A binder for this site on an MmcQ/YjbR family DNA-binding protein from Actinomadura faces a mixed surface: aromatic and aliphatic side chains on strands and loops lie close to charged ones of both signs. It must cover the oily parts while leaving the polar groups with partners or water. Every structure and binding outcome here is computed, and none has been tested by experiment.

Target sequence: MSREMVVLSRQQPDLAVLPELVASASGTDLKVGGPYVFDAQDRLLLHVREPVLVTVPGEVQRLLGLPIEEPVWWVELHAATDPAEAERIARHCADAFAAQHDGTVWSESGK

The starting binder is a 65-residue helical miniprotein: NPKRPLDPEVERRVAAIVDEAFELEAEGRLTKEAIQSFGDALQALADEYDSETIERFVRHFERLQ

Structure prediction before any mutation:
Amino acid sequence: MSREMVVLSRQQPDLAVLPELVASASGTDLKVGGPYVFDAQDRLLLHVREPVLVTVPGEVQRLLGLPIEEPVWWVELHAATDPAEAERIARHCADAFAAQHDGTVWSESGK
Amino acid sequence: NPKRPLDPEVERRVAAIVDEAFELEAEGRLTKEAIQSFGDALQALADEYDSETIERFVRHFERLQ
């Protein structure tokens, strides 16, 4: 049961693109306020945390079990458990961040 | 009186509330009392600062109650 995802990327993520990424999520009227995403009923769906550069060799392997070479940018996405749609939106945003920044996605439930 | 513009200190206060609520929820410890307390703190900020995001948080916590 995971509500946490991590995007690991070579390029520094730019959270200013979050509104564009959210707008591409189909079937929803989502609202973005800084690093936070809400649904049309103002339920908090997603919090995107500030990017951190990980420089310690082997740290990502130790923490997540991924063979990724440092330095690498680390962005945590925390999805609400209710509504269930929140995880779908978080997955969409994580995949889009990864694609835009030459990265990969790790998730607690499925890596 | 017009509301004040958002500033970094207020943003940190909002983030701290949101992070605590997420942590409690993940641990199964987000009580009605905690939700009310977080909602009250966010309402006080919404009354003072001009931020649509804080207003959305107020409505979010109202729905949890």
């Amino acid at each position: 049961m995971s509500r946490e995802m991590v995007v690991l990327s070579r390029q520094q993520p730019d959270l200013a693109v979050l509104p564009e990424l959210v707008a591409s999520a189909s079937g929803t009227d989502l609202k973005v306020g800084g690093p936070y995403v809400f649904d049309a009923q103002d339920r908090l769906l997603l919090h995107v945390r500030e990017p951190v550069l990980v420089t310690v060799p082997g740290e990502v392997q130790r923490l997540l079990g991924l063979p990724i070479e440092e330095p690498v940018w680390w962005v945590e996405l925390h999805a609400a458990t209710d509504p269930a749609e929140a995880e779908r939106i978080a997955r969409h945003c994580a995949d889009a961040f990864a694609a835009q920044h030459d990265g990969t996605v790790w998730s607690e439930s499925g890596k | 009186n017009p509301k004040r513009p958002l500033d970094p200190e207020v943003e940190r206060r909002v983030a701290a509330i949101v992070d605590e609520a997420f942590e409690l929820e993940a641990e199964g410890r987000l009580t009605k009392e905690a939700i009310q307390s977080f909602g009250d703190a966010l309402q006080a900020l919404a009354d003072e600062y001009d931020s649509e995001t804080i207003e959305r948080f107020v409505r979010h916590f109202e729905r949890l109650q």

Each mutant is built on, and compared with, the best design so far, called the current lead.

## Mutant 1

Problem: What does R56E do in the binder's third helix?

Solution: Computed binding goes down sharply, and the mutant has no reliable docked structure. Binder Arg56 lies against target Lys31 and Phe38 and forms a salt bridge with Asp42. Glutamate would relieve the like-charge pairing with Lys31 but create another with Asp42, which suggests the salt bridge matters more.

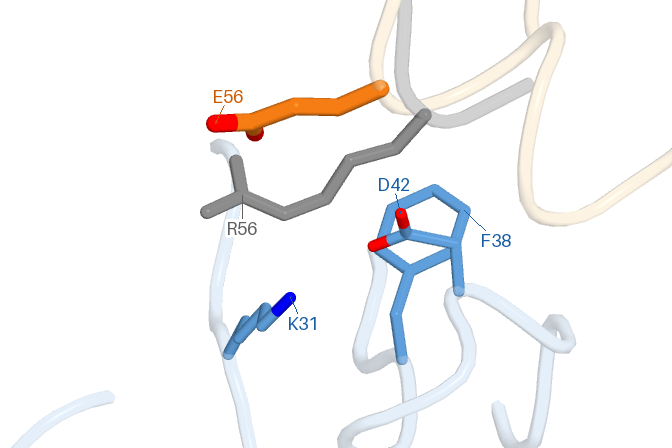
R56E, laid onto the earlier design's pose, by target Lys31, Phe38 and Asp42, with the old side chain gray, the new one orange and target residues blue. Dashes in these pictures mark polar contacts in a single prediction; the text goes by what most predictions agree on, which may be fewer bonds.

## Mutant 2

Problem: How does E25Y+T53Y fare, with tyrosines in the first and third helices?

Solution: Predicted affinity is far lower, and the binder cannot be placed with confidence. Its Glu25 hydrogen-bonds to target Thr81, while Thr53 rests on Gly33 and Phe38. A large ring may not fit so close to the strand, though either substitution could be responsible.

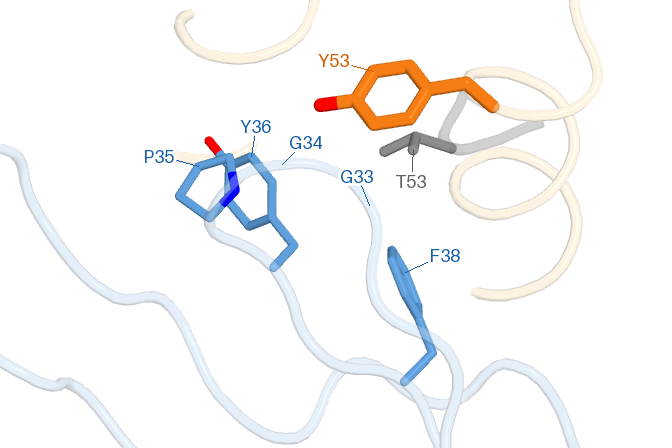
T53Y near target Gly33, Tyr36 and Phe38.

## Mutant 3

Problem: What follows from H60K in the third helix?

Solution: Computed binding drops steeply, leaving no dependable pose. Binder His60 sits against target Arg43 and Leu44 and hydrogen-bonds to the Leu44 backbone. Lysine probably cannot reproduce the ring's fit, and it brings a positive charge near Arg43.

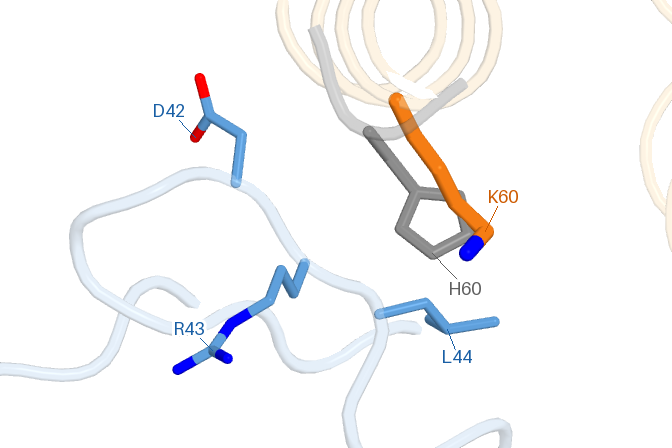
H60K beside target Asp42, Arg43 and Leu44.

## Mutant 4

Problem: What happens when F22E puts an acid in place of a ring in the first helix?

Solution: Predicted affinity is much higher, and this mutant becomes the current lead. Binder Phe22 leans on target Leu44 and Ala80; Glu22 instead lies against His47, hydrogen-bonds to it and forms a salt bridge with Arg49. These polar partners seem to offer more than the hydrophobic contact did. Elsewhere, binder Arg63 gains contact with target Arg43, while Asp19 loses its bond to His47 and Thr53 its contact with Phe38.

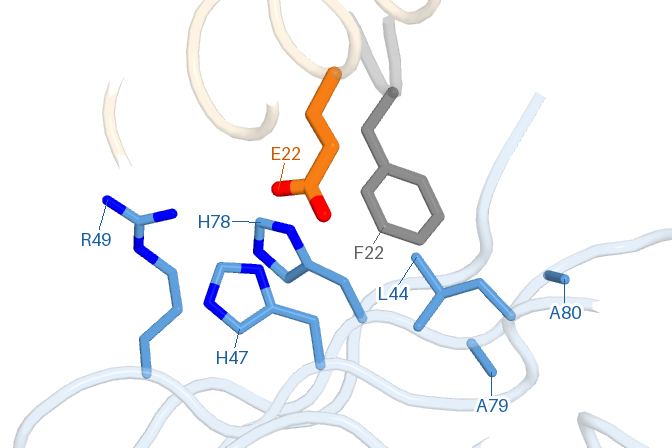
F22E among target Leu44, His47, Arg49 and Ala80.

## Mutant 5

Problem: How does F57M in the third helix compare?

Solution: Computed binding is essentially unchanged, so the current lead stays. Like phenylalanine, binder Met57 covers target Tyr36, Phe38 and Leu44, suggesting that this patch does not require a ring. Binder Val14 gains contact with Tyr36, but the Glu22 salt bridge and Arg63's contact with target Arg43 disappear.

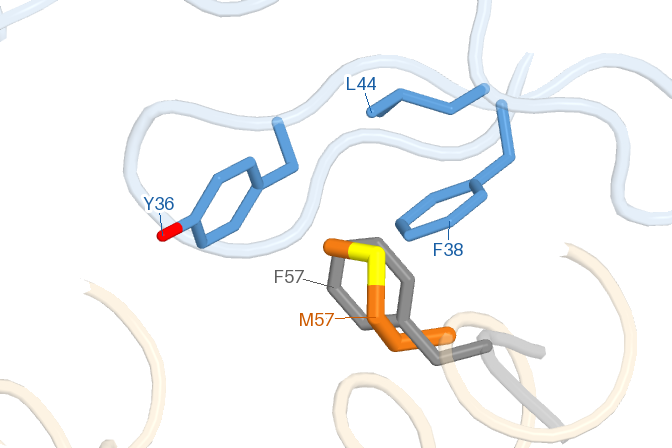
F57M with target Tyr36, Phe38 and Leu44.

## Mutant 6

Problem: What is the effect of A15K+R63I, in the first and third helices?

Solution: Predicted affinity falls a long way, and no trustworthy complex emerges. Binder Ala15 only grazes target Tyr36, whereas Arg63 touches Gln41 and Arg43 and hydrogen-bonds to the Gln41 backbone. Isoleucine's side chain cannot make that bond, and lysine might crowd Tyr36; their effects are not separated.

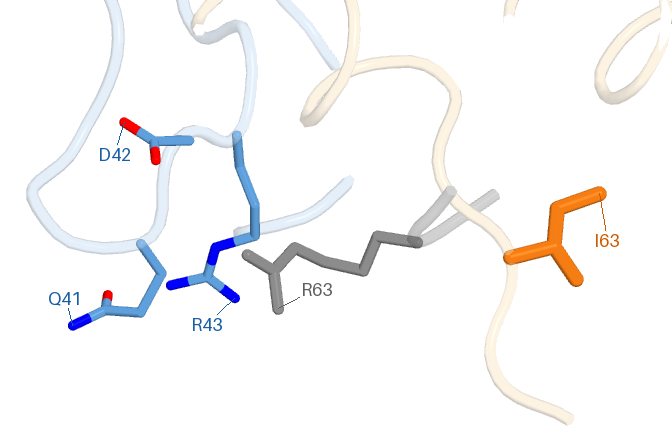
R63I, laid onto the earlier design's pose, by target Gln41, Asp42 and Arg43.

## Mutant 7

Problem: Where does E22H+F57Y leave the design?

Solution: Computed binding is far weaker, with the docking uncertain. Histidine at binder position 22 removes the charge that pairs with target Arg49, and Tyr57 brings a hydroxyl to the oily patch of target Tyr36, Phe38 and Leu44. Either could be costly.

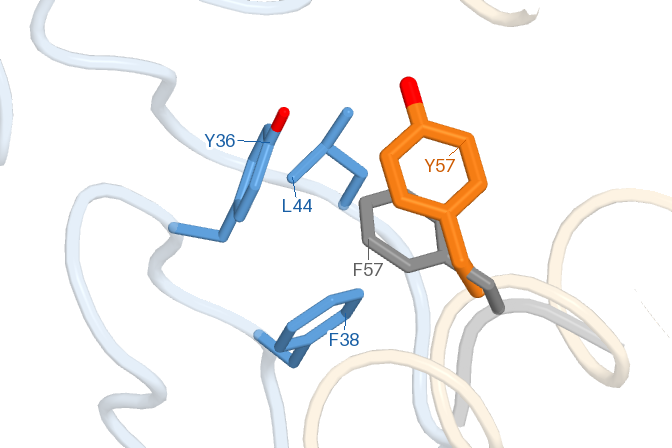
F57Y near target Tyr36, Phe38 and Leu44.

## Mutant 8

Problem: What does R59K+R63A do toward the end of the third helix?

Solution: Computed binding goes down heavily. Binder Lys59 still touches target Asp42 but lacks arginine's salt bridge, so keeping the charge does not keep the interaction. Ala63 makes no lasting contact with the target. Both losses plausibly loosen the hold on this loop.

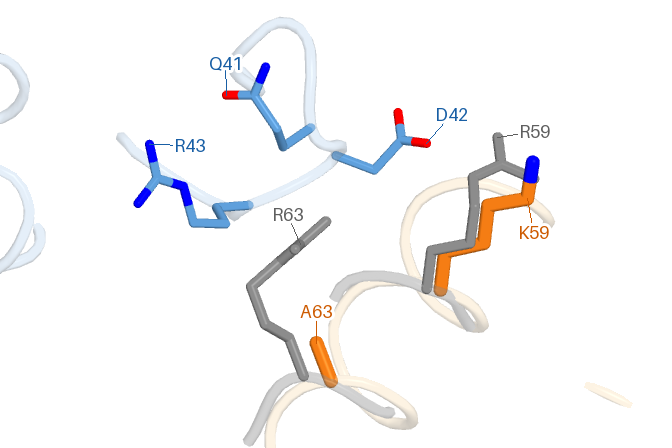
R59K and R63A facing target Gln41, Asp42 and Arg43.

## Mutant 9

Problem: And what of F57Y+R63N?

Solution: Predicted affinity is much lower. Binder Tyr57 retains phenylalanine's partners, and Asn63 still bonds to the backbone of target Gln41, though it no longer rests against Gln41 or Arg43. A poorly accommodated hydroxyl or asparagine's short reach may contribute, but the contacts explain little of so large a fall.

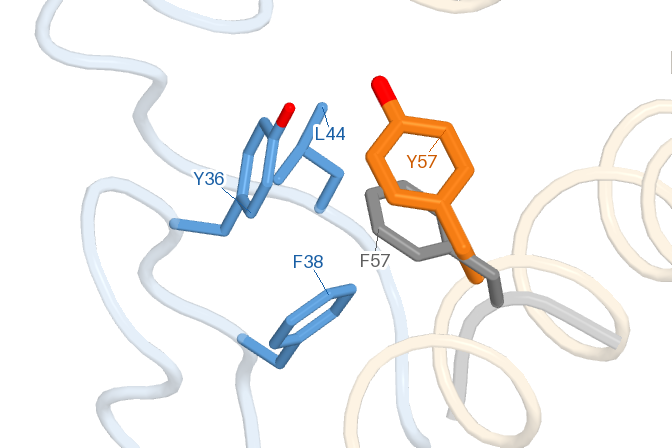
F57Y against target Tyr36, Phe38 and Leu44.

## Mutant 10

Problem: How does the design respond to E25K+R59I?

Solution: Computed binding declines severely, and no pose is convincing. In the current lead, binder Glu25 hydrogen-bonds to the backbone of target Met1, and Arg59 pairs with Asp42. Lysine reverses the first residue's charge and isoleucine removes the second's, so both interactions are probably lost.

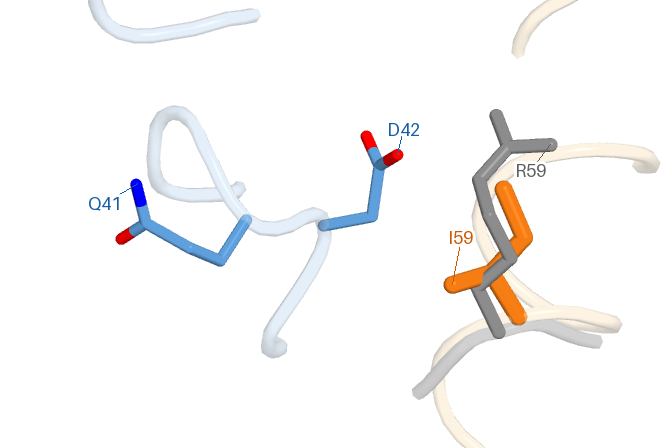
R59I beside target Gln41 and Asp42.

## Mutant 11

Problem: What comes of E11K+D19A in the first helix?

Solution: Predicted affinity is lower. Binder position 11 has no persistent target contact either way. Ala19 merely brushes target Arg49, where Asp19 forms a salt bridge, and binder Arg63 loses touch with target Arg43. Weaker engagement of Arg49 is a plausible cause, although Lys11 could act indirectly.

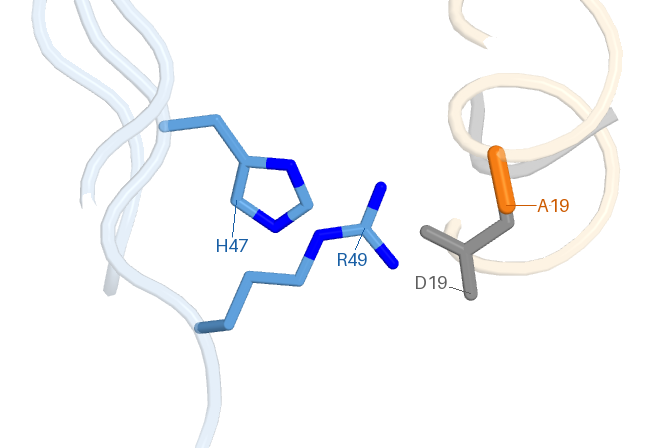
D19A near target His47 and Arg49.

## Mutant 12

Problem: What does F57N do on its own?

Solution: Computed binding goes down drastically, and the binder's placement becomes unreliable. A short, polar amide presumably covers target Tyr36, Phe38 and Leu44 poorly. Since methionine is tolerated, the likely loss is nonpolar bulk rather than aromaticity.

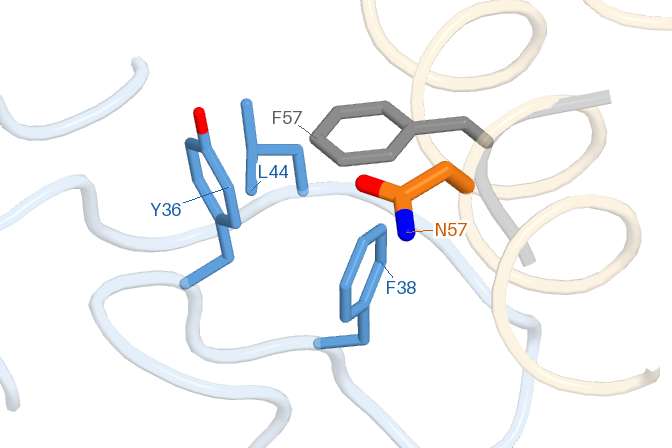
F57N, laid onto the earlier design's pose, by target Tyr36, Phe38 and Leu44.

## Mutant 13

Problem: How does D19S+F57L perform?

Solution: Computed binding goes up, and both substitutions enter the current lead. Binder Ser19 hydrogen-bonds to target Arg49 in place of the salt bridge, and Leu57 keeps the hydrophobic contacts. Binder Val14, Val18 and Glu22 newly touch target Tyr36, His47 and His78, respectively, while Arg63 loses Arg43. The smaller side chains may let the first helix settle closer, but neither can be credited alone.

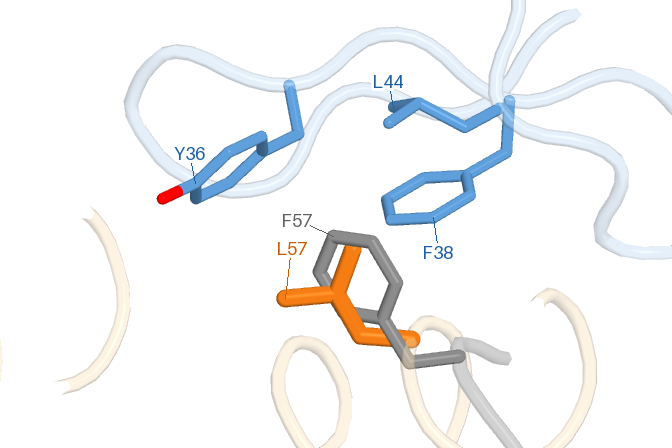
F57L with target Tyr36, Phe38 and Leu44.

## Mutant 14

Problem: What results from G39K+R63Q, in the second and third helices?

Solution: Predicted affinity is higher, making this mutant the current lead. Binder Gln63 preserves the bond to the target's Gln41 backbone and now rests on Arg43 instead of Gln41. A neutral amide, longer than asparagine, may suit that positive neighbour. Binder Lys39, like the glycine, makes no lasting target contact but might stabilize its helix, so the source of the gain is unresolved.

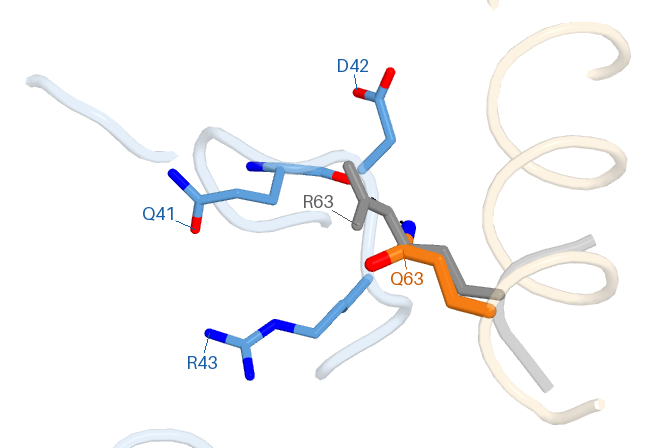
R63Q beside target Gln41, Asp42 and Arg43.

## Mutant 15

Problem: What does S19W do in the first helix?

Solution: Computed binding holds about level, and the current lead is kept. Binder Ser19 hydrogen-bonds to target Arg49, whereas Trp19 lies against it. A broad ring can pair well with arginine, which may offset the lost bonding.

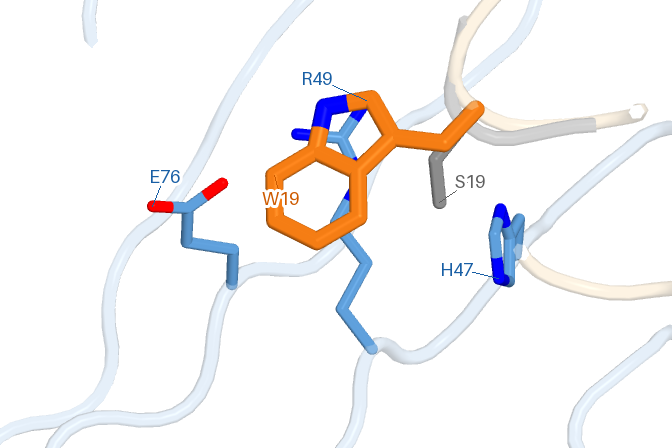
S19W near target His47, Arg49 and Glu76.

## Mutant 16

Problem: How does V18F+E23D in the first helix turn out?

Solution: Predicted affinity is far lower. Binder Val18 nestles against target Tyr36 and His47, but Phe18 meets Leu44 instead. The shorter Asp23 loses glutamate's salt bridge to target Arg49. Binder Ala15 gives up its backbone bond to Tyr36 and Glu22 its hold on His47, though Gln63 gains a bond to Arg43. This suggests a displaced first helix, without showing which substitution is to blame.

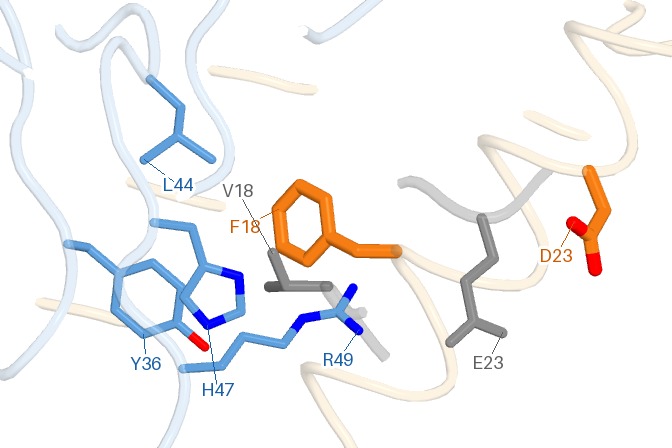
V18F and E23D with target Tyr36, Leu44, His47 and Arg49.

## What the predictions favor

The best design is mutant 14, carrying D19S+F22E+G39K+F57L+R63Q, with a confidently modelled interface and far higher predicted affinity than the start.

Final sequence: NPKRPLDPEVERRVAAIVSEAEELEAEGRLTKEAIQSFKDALQALADEYDSETIERLVRHFEQLQ

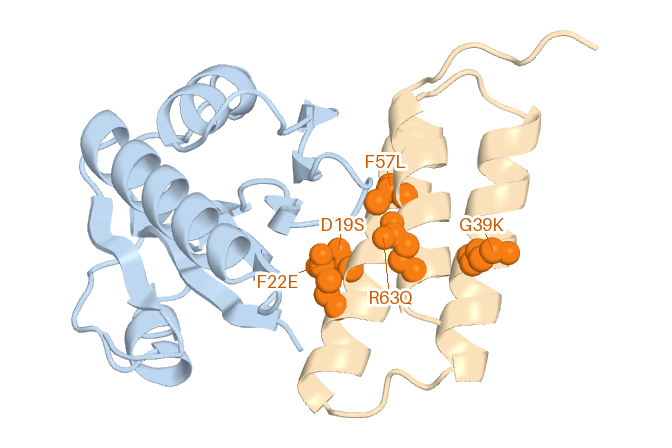
The whole final complex, with the target pale blue, the binder pale orange and side chains that differ from the start as orange spheres.

On the binder's first helix, the predictions favor glutamate at position 22, facing target His47 and Arg49; this is the clearest single gain. Glu23 and a residue at 19 that engages Arg49, whether serine or tryptophan, accompany it, while compact Val14, Ala15 and Val18 meet Tyr36.

On the third helix, they favor a nonpolar side chain at 57 over target Tyr36, Phe38 and Leu44: leucine in the best design, though phenylalanine and methionine also serve. The target loop from Gln41 to Leu44 is held by binder Arg56 and Arg59, which pair with Asp42, and by His60 and Gln63, which bond to its backbone.

The clearest things to avoid in the binder are an acid at 56, lysine at 60 and a small polar residue at 57. Large rings at 18 or 53, tyrosine at 57, replacing Arg59, and short or nonpolar side chains at 63 also look unfavorable, though these appear only alongside other substitutions.